Target, a YdhG-like domain-containing protein from Chitinophagaceae: MKSNTKVATSIDAYLEEVPEIPRKTLQKIRRTIRAAAPNATELISYQIPTFKQEYSLIAFAAFKNHCSVFTMSDAVMATLAKDLEPYDCKGITIHFPLDKALPAPLLKKIVQLRLVEDATRALTRDSKKKKK

Starting nanobody, numbered sequentially: QVQLQESGGGLEQAGDSLRLSCAASGLTSKDYSSGWFRQAPGKEREFVAYILSDSEVTYYTNSVKGRFTISRDNAKNTVYLQMNSLKPEDTAVYYCARYNITKTRVSPSGNFYWGQGTQVTVSS

Predicted complex (target, then binder):
Amino acid sequence: MKSNTKVATSIDAYLEEVPEIPRKTLQKIRRTIRAAAPNATELISYQIPTFKQEYSLIAFAAFKNHCSVFTMSDAVMATLAKDLEPYDCKGITIHFPLDKALPAPLLKKIVQLRLVEDATRALTRDSKKKKK
Amino acid sequence: QVQLQESGGGLEQAGDSLRLSCAASGLTSKDYSSGWFRQAPGKEREFVAYILSDSEVTYYTNSVKGRFTISRDNAKNTVYLQMNSLKPEDTAVYYCARYNITKTRVSPSGNFYWGQGTQVTVSS
């Protein structure tokens, strides 16, 4: 039982508790996501760093032996399957080394596709509101 | 200011092909991702295909994969949708769209510039 474990309330607070090597790696991940999605907000969701526009876009975390990005989209994983070949992928999750961030161009593609999906979902939501 | 003009719609037989074009003015295609949406009578507008602004990455709805191809010509500021093996279910008004992820977002639907649409009708 982990009765004394605290959950971070911001990405800054989360990263302060990450060891130096993966912290620097995740700082690169965060900067790339910010640049690709400049209107997204940062939050903690499911206890990990998450970016959200209309809906959750992408999340990331450090673990004992690797870092992960969570694309939240099977379609994104399938679309980028060739680009993702060098990486250990499971479902909507991409694993990468503690000391080597995903390449910025690849992460940018992921975020851009998620932004299109997010905007498309929002169009459907807005249409349903007008019918009500 | 920004204007998107679709062309190439028409009446086709099932199994035939059709190519839609969308010329843009007031923006450059390198700064905007490009896409096609469609709306059948009595249905909501649905996503068809998208191409990212700075790469060759394309993304398709499942019902058109392998039949439709999105492409662009940056010199002409024009996006194309090649529609092969047409089915009656492809009957819709087709809209081109541009999406710029660097713009300050006013609303989710306001992130897109839209054309006026072109009718595609596929008879069985």

Every structure and binding outcome here is a computed prediction, not a measurement.

## Mutant 1

Q: Binder Tyr99 touches target Ala119, Ile101 meets Gln112 and Leu115, and Pro108 meets Glu54 and Ala122. What do Tyr99Met, Ile101Leu and Pro108Val do in CDR3?

A: Predicted binding is stronger, and this becomes the template for further substitutions. Met99 and Leu101 reach target Val116, while Val108 adds Ala119 and Leu123. Broader nonpolar contact may help, though no substitution is isolated.

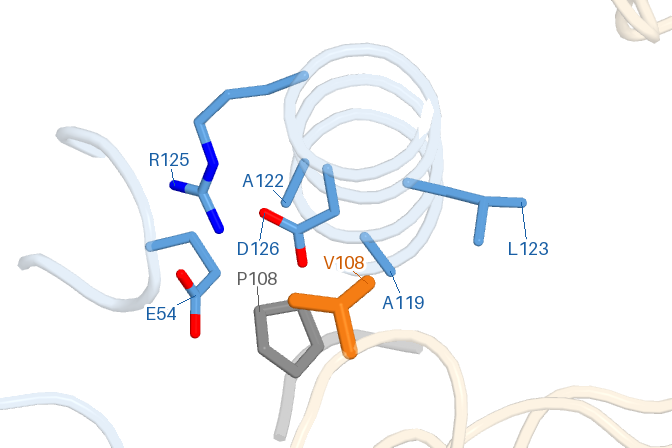
Pro108Val (old side chain gray, new orange) with target residues in blue, including Glu54, Ala119, Ala122 and Leu123. Throughout, dashed lines are the polar contacts of just the one model drawn; only those that persist from model to model count as bonds in the text.

## Mutant 2

Q: Binder Met99 touches target Val116, Thr102 meets Pro38 and Asn39, and Asn111 has no lasting partner. What about Met99Tyr, Thr102Val and Asn111Ser?

A: The mutant scores above the template and replaces it. Tyr99 spans target Leu115, Val116 and Ala119, while contacts at the other substituted positions are unchanged. The ring may cover this helix better than methionine.

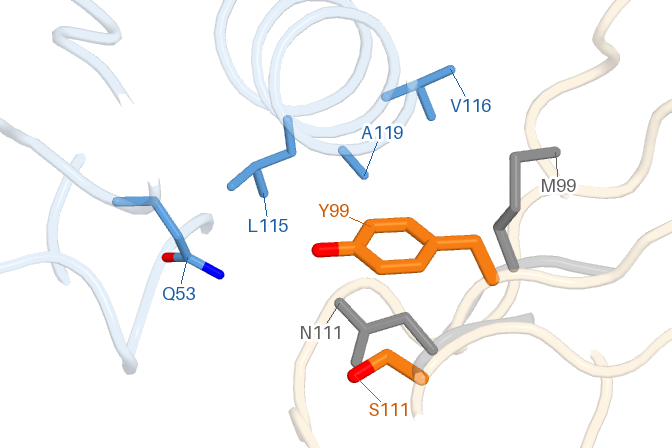
Met99Tyr and Asn111Ser, with target Leu115, Val116 and Ala119.

## Mutant 3

Q: Binder Leu52 touches target Gln112 and Leu113, Thr58 grazes Thr79, and Leu101 meets Gln112 and Leu115. How do Leu52Phe, Thr58Val and Leu101Phe fare?

A: Predicted binding is far weaker, so the template stays. Phe52 loses target Leu113, Val58 has no partner, and Phe101 trades Gln112 for Val116 and Asn39. Other CDR3 contacts disappear, suggesting that Phe101 crowds its loop.

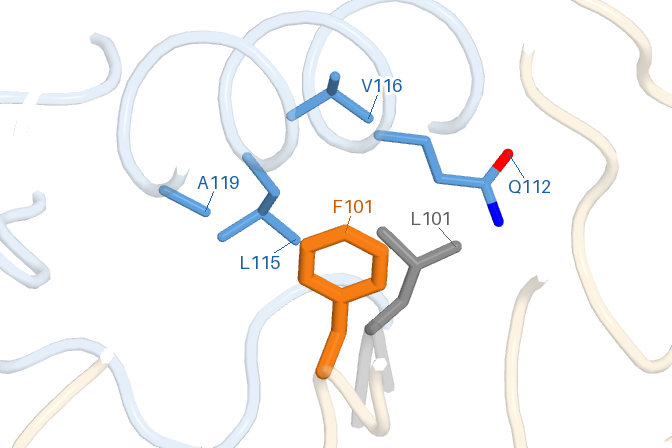
Leu101Phe, with target Gln112, Leu115 and Val116.

## Mutant 4

Q: Binder Leu101 touches target Gln112 and Leu115, Lys103 grazes Asn39, and Phe112 covers Ala119 and Leu123. What follows from Leu101Ile, Lys103Arg and Phe112Val?

A: They come out behind in the prediction. Val112 loses target Ala119, the binder shifts, and its Asp54 loses a salt bridge to target Lys108. New backbone hydrogen bonds apparently cannot compensate.

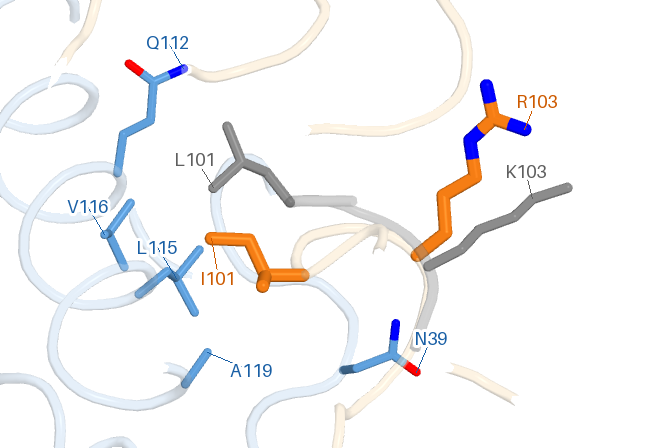
Leu101Ile and Lys103Arg, with target Asn39, Gln112 and Leu115.

## Mutant 5

Q: Binder Val102 meets target Pro38 and Asn39. Val108 and Phe112 share target Ala119 and Leu123, with Val108 also reaching Glu54 and Ala122. What about Val102Leu, Val108Pro and Phe112Tyr?

A: This mutant scores far below the template. Leu102 and Tyr112 keep their partners, but Pro108 retains only target Ala122, making proline the likeliest cause.

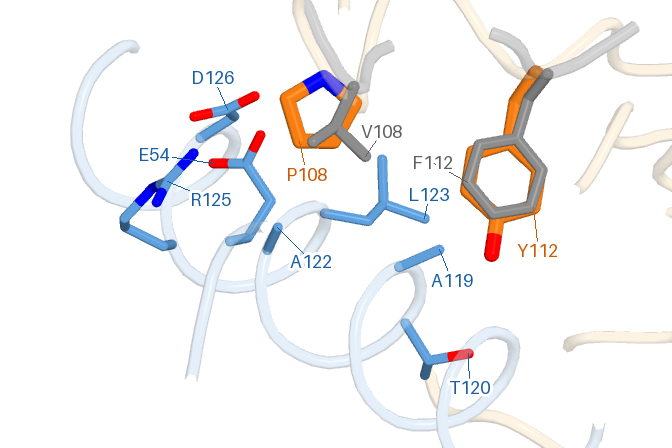
Val108Pro and Phe112Tyr, with target Glu54, Ala119, Ala122 and Leu123.

## Mutant 6

Q: In CDR2, Leu52 touches target Gln112 and Leu113, and Ser55 grazes Lys109. What do Leu52Phe and Ser55Thr do?

A: They are predicted to boost binding and join the template. Phe52 touches target Gln112 and Val116. Thr55 lies against target Lys108 and Lys109 and hydrogen-bonds to Gln112, its extra methyl plausibly improving the fit. Phe52 also appears in mutant 3, so that loss probably depends on its companions.

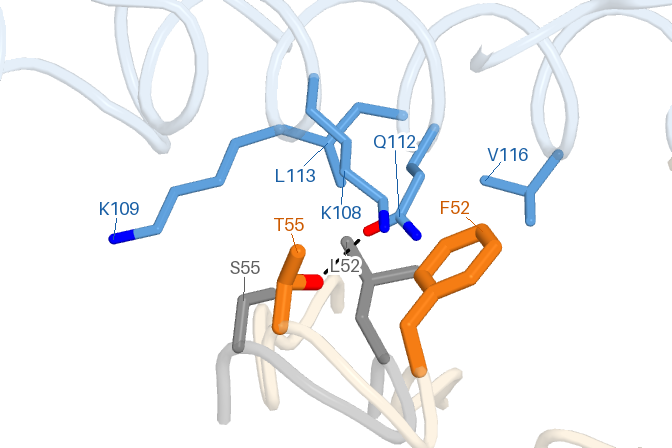
Leu52Phe and Ser55Thr, with target Lys108, Lys109, Gln112 and Val116.

## Mutant 7

Q: Binder Asp54 bonds with target Lys108 and Gln112, and Lys103's backbone with Asn39. Tyr59 covers target Ala75, Thr79, Leu113 and Val116 and hydrogen-bonds to Glu117. What about Asp54Thr, Tyr59Val and Lys103Leu?

A: By the model, this mutant is far less likely to bind. It cannot be placed reliably, perhaps because a charge pair and a broad aromatic contact are removed together.

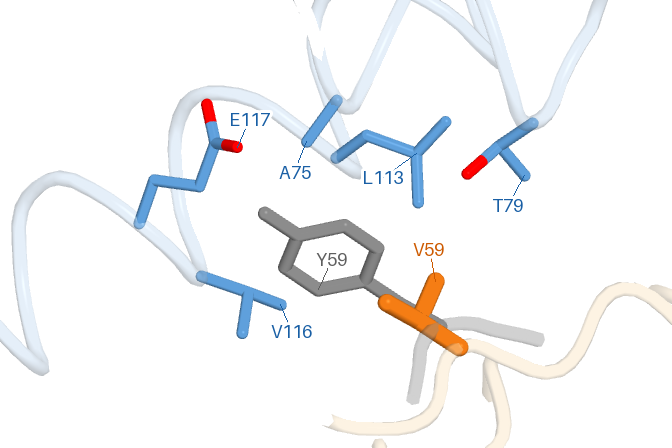
Tyr59Val, with target Ala75, Thr79, Leu113 and Glu117.

## Mutant 8

Q: Binder Ser33 and Ser53 lack lasting partners, and Thr104 grazes target Asn39. How do Ser33Ala, Ser53Gln and Thr104Leu fare?

A: They come out ahead in the prediction and enter the template. Leu104 rests against target Asn39, Ala33 brushes Val116, and binder Gln53 stays unengaged. Binder Val108 also gains the target's Gln53. A closer fit to the target's loops may explain the gain.

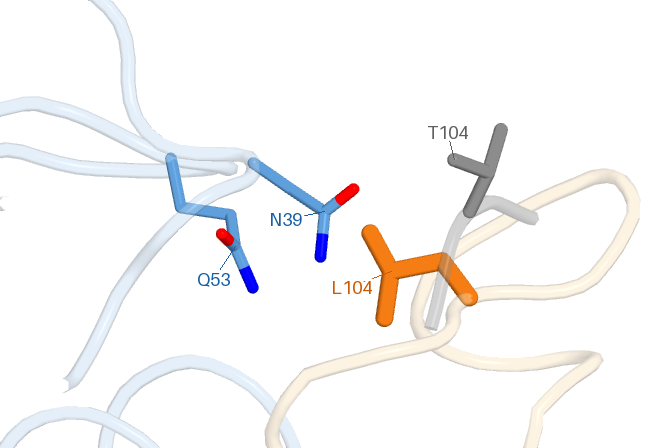
Thr104Leu, with target Asn39 and Gln53.

## Mutant 9

Q: Binder Tyr50 touches target Val116 and hydrogen-bonds to Thr120, while Phe52 covers Gln112, Leu113 and Val116. What about Tyr50Ile and Phe52Tyr?

A: Predicted binding is much weaker. Tyr52 keeps the same partners, but Ile50 only grazes target Val116, the binder shifts, and the salt bridge to target Lys108 breaks. Tyr50 may help hold the binder's orientation.

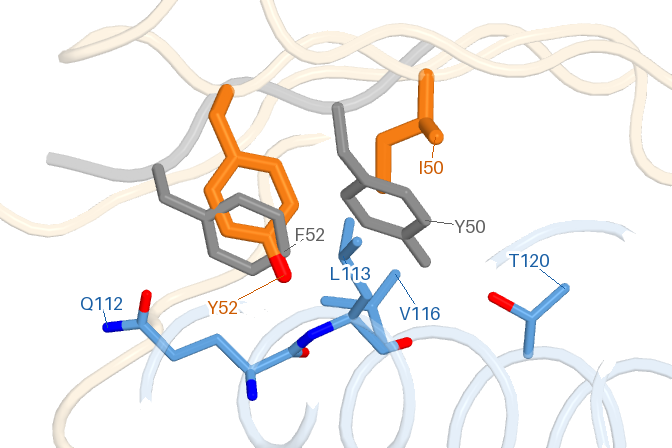
Phe52Tyr and Tyr50Ile, with target Gln112, Val116 and Thr120.

## Mutant 10

Q: Binder Tyr50, Tyr59 and Ser109 hydrogen-bond to target Thr120, Glu117 and Asp126, respectively. What follows from Tyr50Trp, Tyr59Arg and Ser109Pro?

A: The result scores far below the template. Arg59 forms a salt bridge with target Glu117 but covers less surface, Trp50 loses the Thr120 bond, and Pro109 disengages. The new charge pair apparently cannot repay these losses.

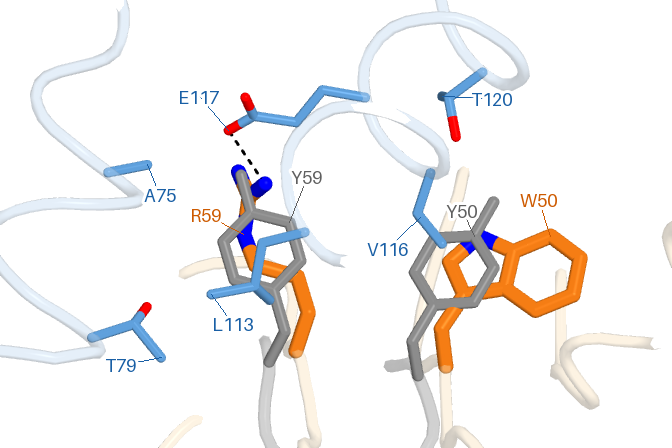
Tyr59Arg and Tyr50Trp, with target Val116, Glu117 and Thr120.

## Mutant 11

Q: Binder Tyr50 meets target Val116 and Thr120, and Ser109 meets Leu123 and Asp126. What do Tyr50Ala and Ser109Arg do?

A: They are predicted to diminish binding sharply. Ala50 keeps target Val116, and Arg109 merely brushes Asp126 and Lys130. Both hydroxyls and their hydrogen bonds are gone, a plausible cause.

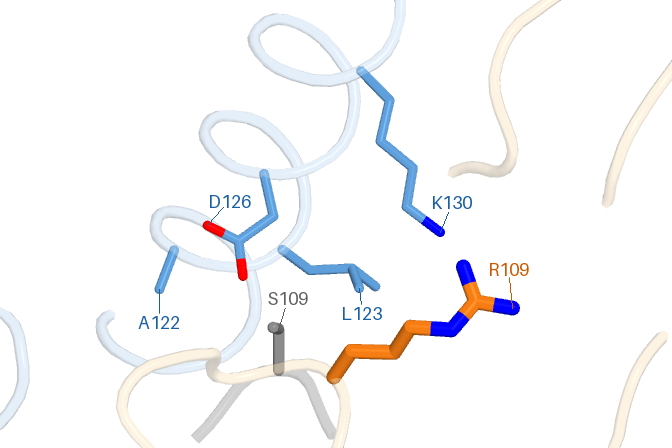
Ser109Arg, with target Leu123, Asp126 and Lys130.

## Mutant 12

Q: Binder Phe52 covers target Gln112, Leu113 and Val116, Asp54 pairs with Lys108, and Leu104 touches Asn39. What about Phe52Asn, Asp54Trp and Leu104Asn?

A: Binding becomes far less likely by the model, which finds no dependable arrangement. Asn52 probably suits the nonpolar patch poorly, and tryptophan cannot form a salt bridge.

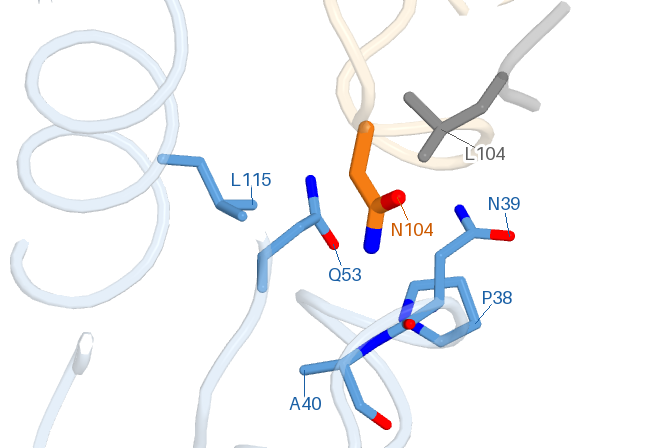
Leu104Asn, laid onto the template's pose, with target Pro38, Asn39 and Gln53.

## Mutant 13

Q: Binder Tyr50, Tyr59 and Tyr99 hydrogen-bond to target Thr120, Glu117 and Gln53, respectively. How do Tyr50Phe, Tyr59Phe and Tyr99Gln fare?

A: They fall far behind in the prediction. The phenylalanines preserve the ring contacts without the hydrogen bonds, and Gln99 only grazes target Ala119. The hydroxyls probably matter, although losing the Tyr99 ring may contribute.

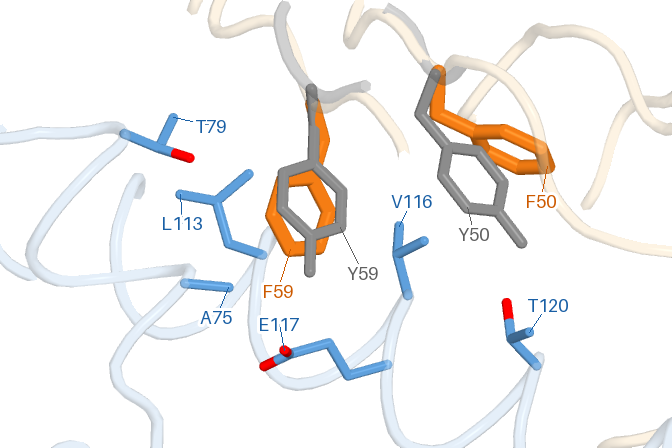
Tyr59Phe and Tyr50Phe, with target Val116, Glu117 and Thr120.

## Mutant 14

Q: Binder Phe52 covers target Gln112, Leu113 and Val116, while Thr58 grazes Thr79. What about Phe52Pro and Thr58Ile?

A: Predicted binding is far weaker, and the binder's placement is uncertain. No contacts are available to explain this, but proline removes the aromatic surface and may distort CDR2.

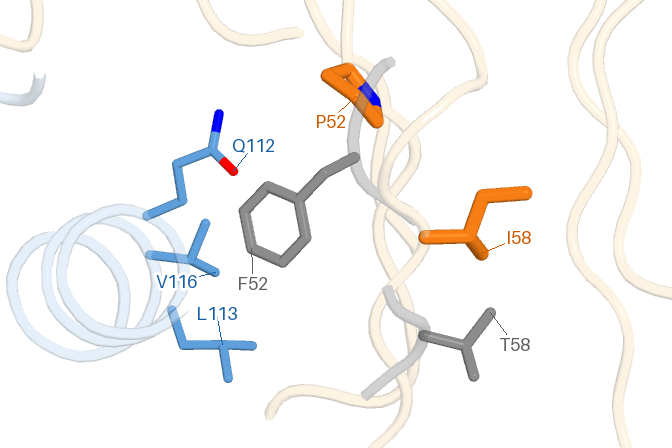
Phe52Pro and Thr58Ile, with target Gln112, Leu113 and Val116.

## Mutant 15

Q: Binder Asp54 bonds with target Lys108 and Gln112, Val57 touches Lys109 and Leu113, and Phe112 covers Ala119 and Leu123. What do Asp54Glu, Val57Leu and Phe112Leu do?

A: The mutant scores far below the template. The binder shifts, Glu54 has no partner, Leu57 moves toward target Thr79 and Leu80, and Leu112 loses Ala119. Binder Tyr59 also leaves target Glu117. Size and shape seem to matter even when charge is conserved.

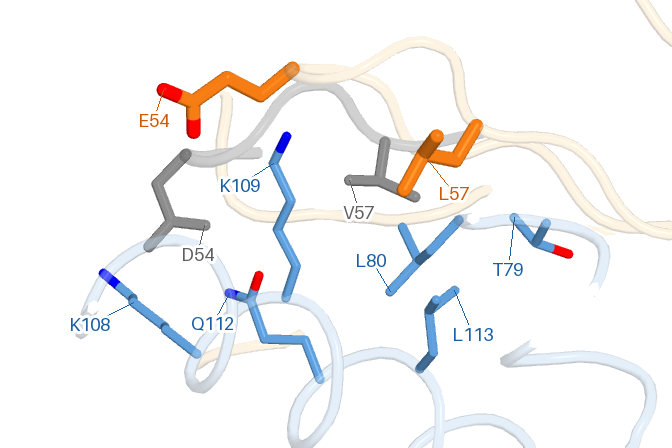
Val57Leu and Asp54Glu, with target Thr79, Leu80, Lys108 and Leu113.

## Mutant 16

Q: Binder Tyr59 covers the patch around target Glu117, Val108 touches Gln53, Glu54, Ala119 and Ala122, and Ser109 bonds with Asp126. What about Tyr59Ser, Val108Ile and Ser109Thr?

A: Predicted binding is weaker. Thr109 keeps the bond to target Asp126 and picks up Ala122, which Ile108 loses. Ser59 only brushes target Thr79 and Leu113, so the missing tyrosine is the likeliest cost.

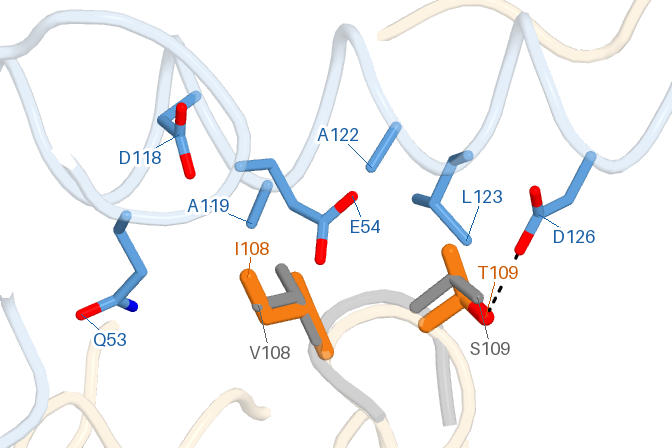
Val108Ile and Ser109Thr, with target Ala119, Ala122 and Asp126.

## Mutant 17

Q: Binder Tyr59 lies across target Glu117 and its neighbours, Leu101 touches Gln112 and Leu115, and Leu104 meets Asn39. How do Tyr59Arg, Leu101Ile and Leu104Val fare?

A: They are predicted to diminish binding greatly. Val104 keeps target Asn39, but Ile101 loses Leu115. Arg59 again pairs with target Glu117 while giving up Ala75, Thr79 and Val116, suggesting that charge cannot replace the ring.

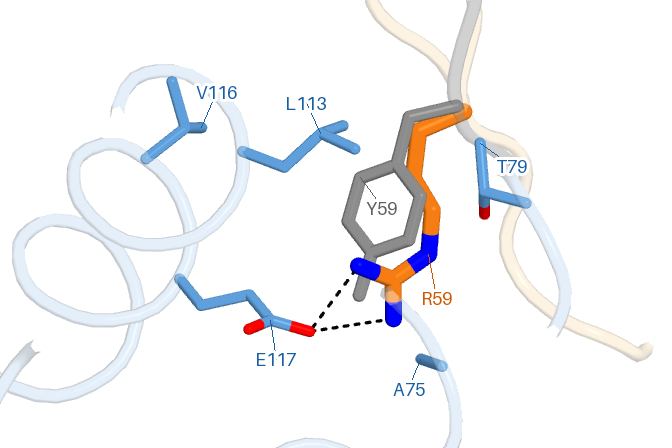
Tyr59Arg, with target Ala75, Thr79, Val116 and Glu117.

## What the predictions favor

The best design is mutant 8, which builds on mutants 1, 2 and 6 and comes out far ahead of the start in the prediction: QVQLQESGGGLEQAGDSLRLSCAASGLTSKDYASGWFRQAPGKEREFVAYIFQDTEVTYYTNSVKGRFTISRDNAKNTVYLQMNSLKPEDTAVYYCARYNLVKLRVSVSGSFYWGQGTQVTVSS

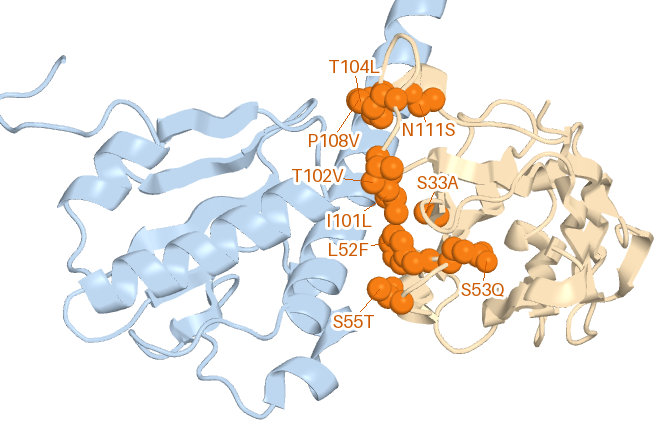
The final complex, target pale blue and binder pale orange, with side chains that differ from the start as orange spheres.

The predictions favor a binder that covers the target helix from Lys108 to Asp126 with nonpolar surface and well-placed polar bonds. In CDR2, that means Tyr50 and Tyr59 bonding to target Thr120 and Glu117, Phe52 and Val57 over Leu113, a short acidic Asp54 for Lys108, and Thr55 for Gln112.

In CDR3, they favor aromatic Tyr99 and Phe112 around target Ala119, Leu101 against Leu115, compact Val108 beside Ala122, and a small hydroxyl side chain at 109 for Asp126. Nonpolar Val102 and Leu104 meet the target loop at Pro38 and Asn39.

Because the substitutions come in groups, individual lessons remain inferences. Still, the predictions argue against replacing binder Tyr50, Tyr59 or Asp54, shrinking Phe112, or putting proline at binder positions 52, 108 or 109.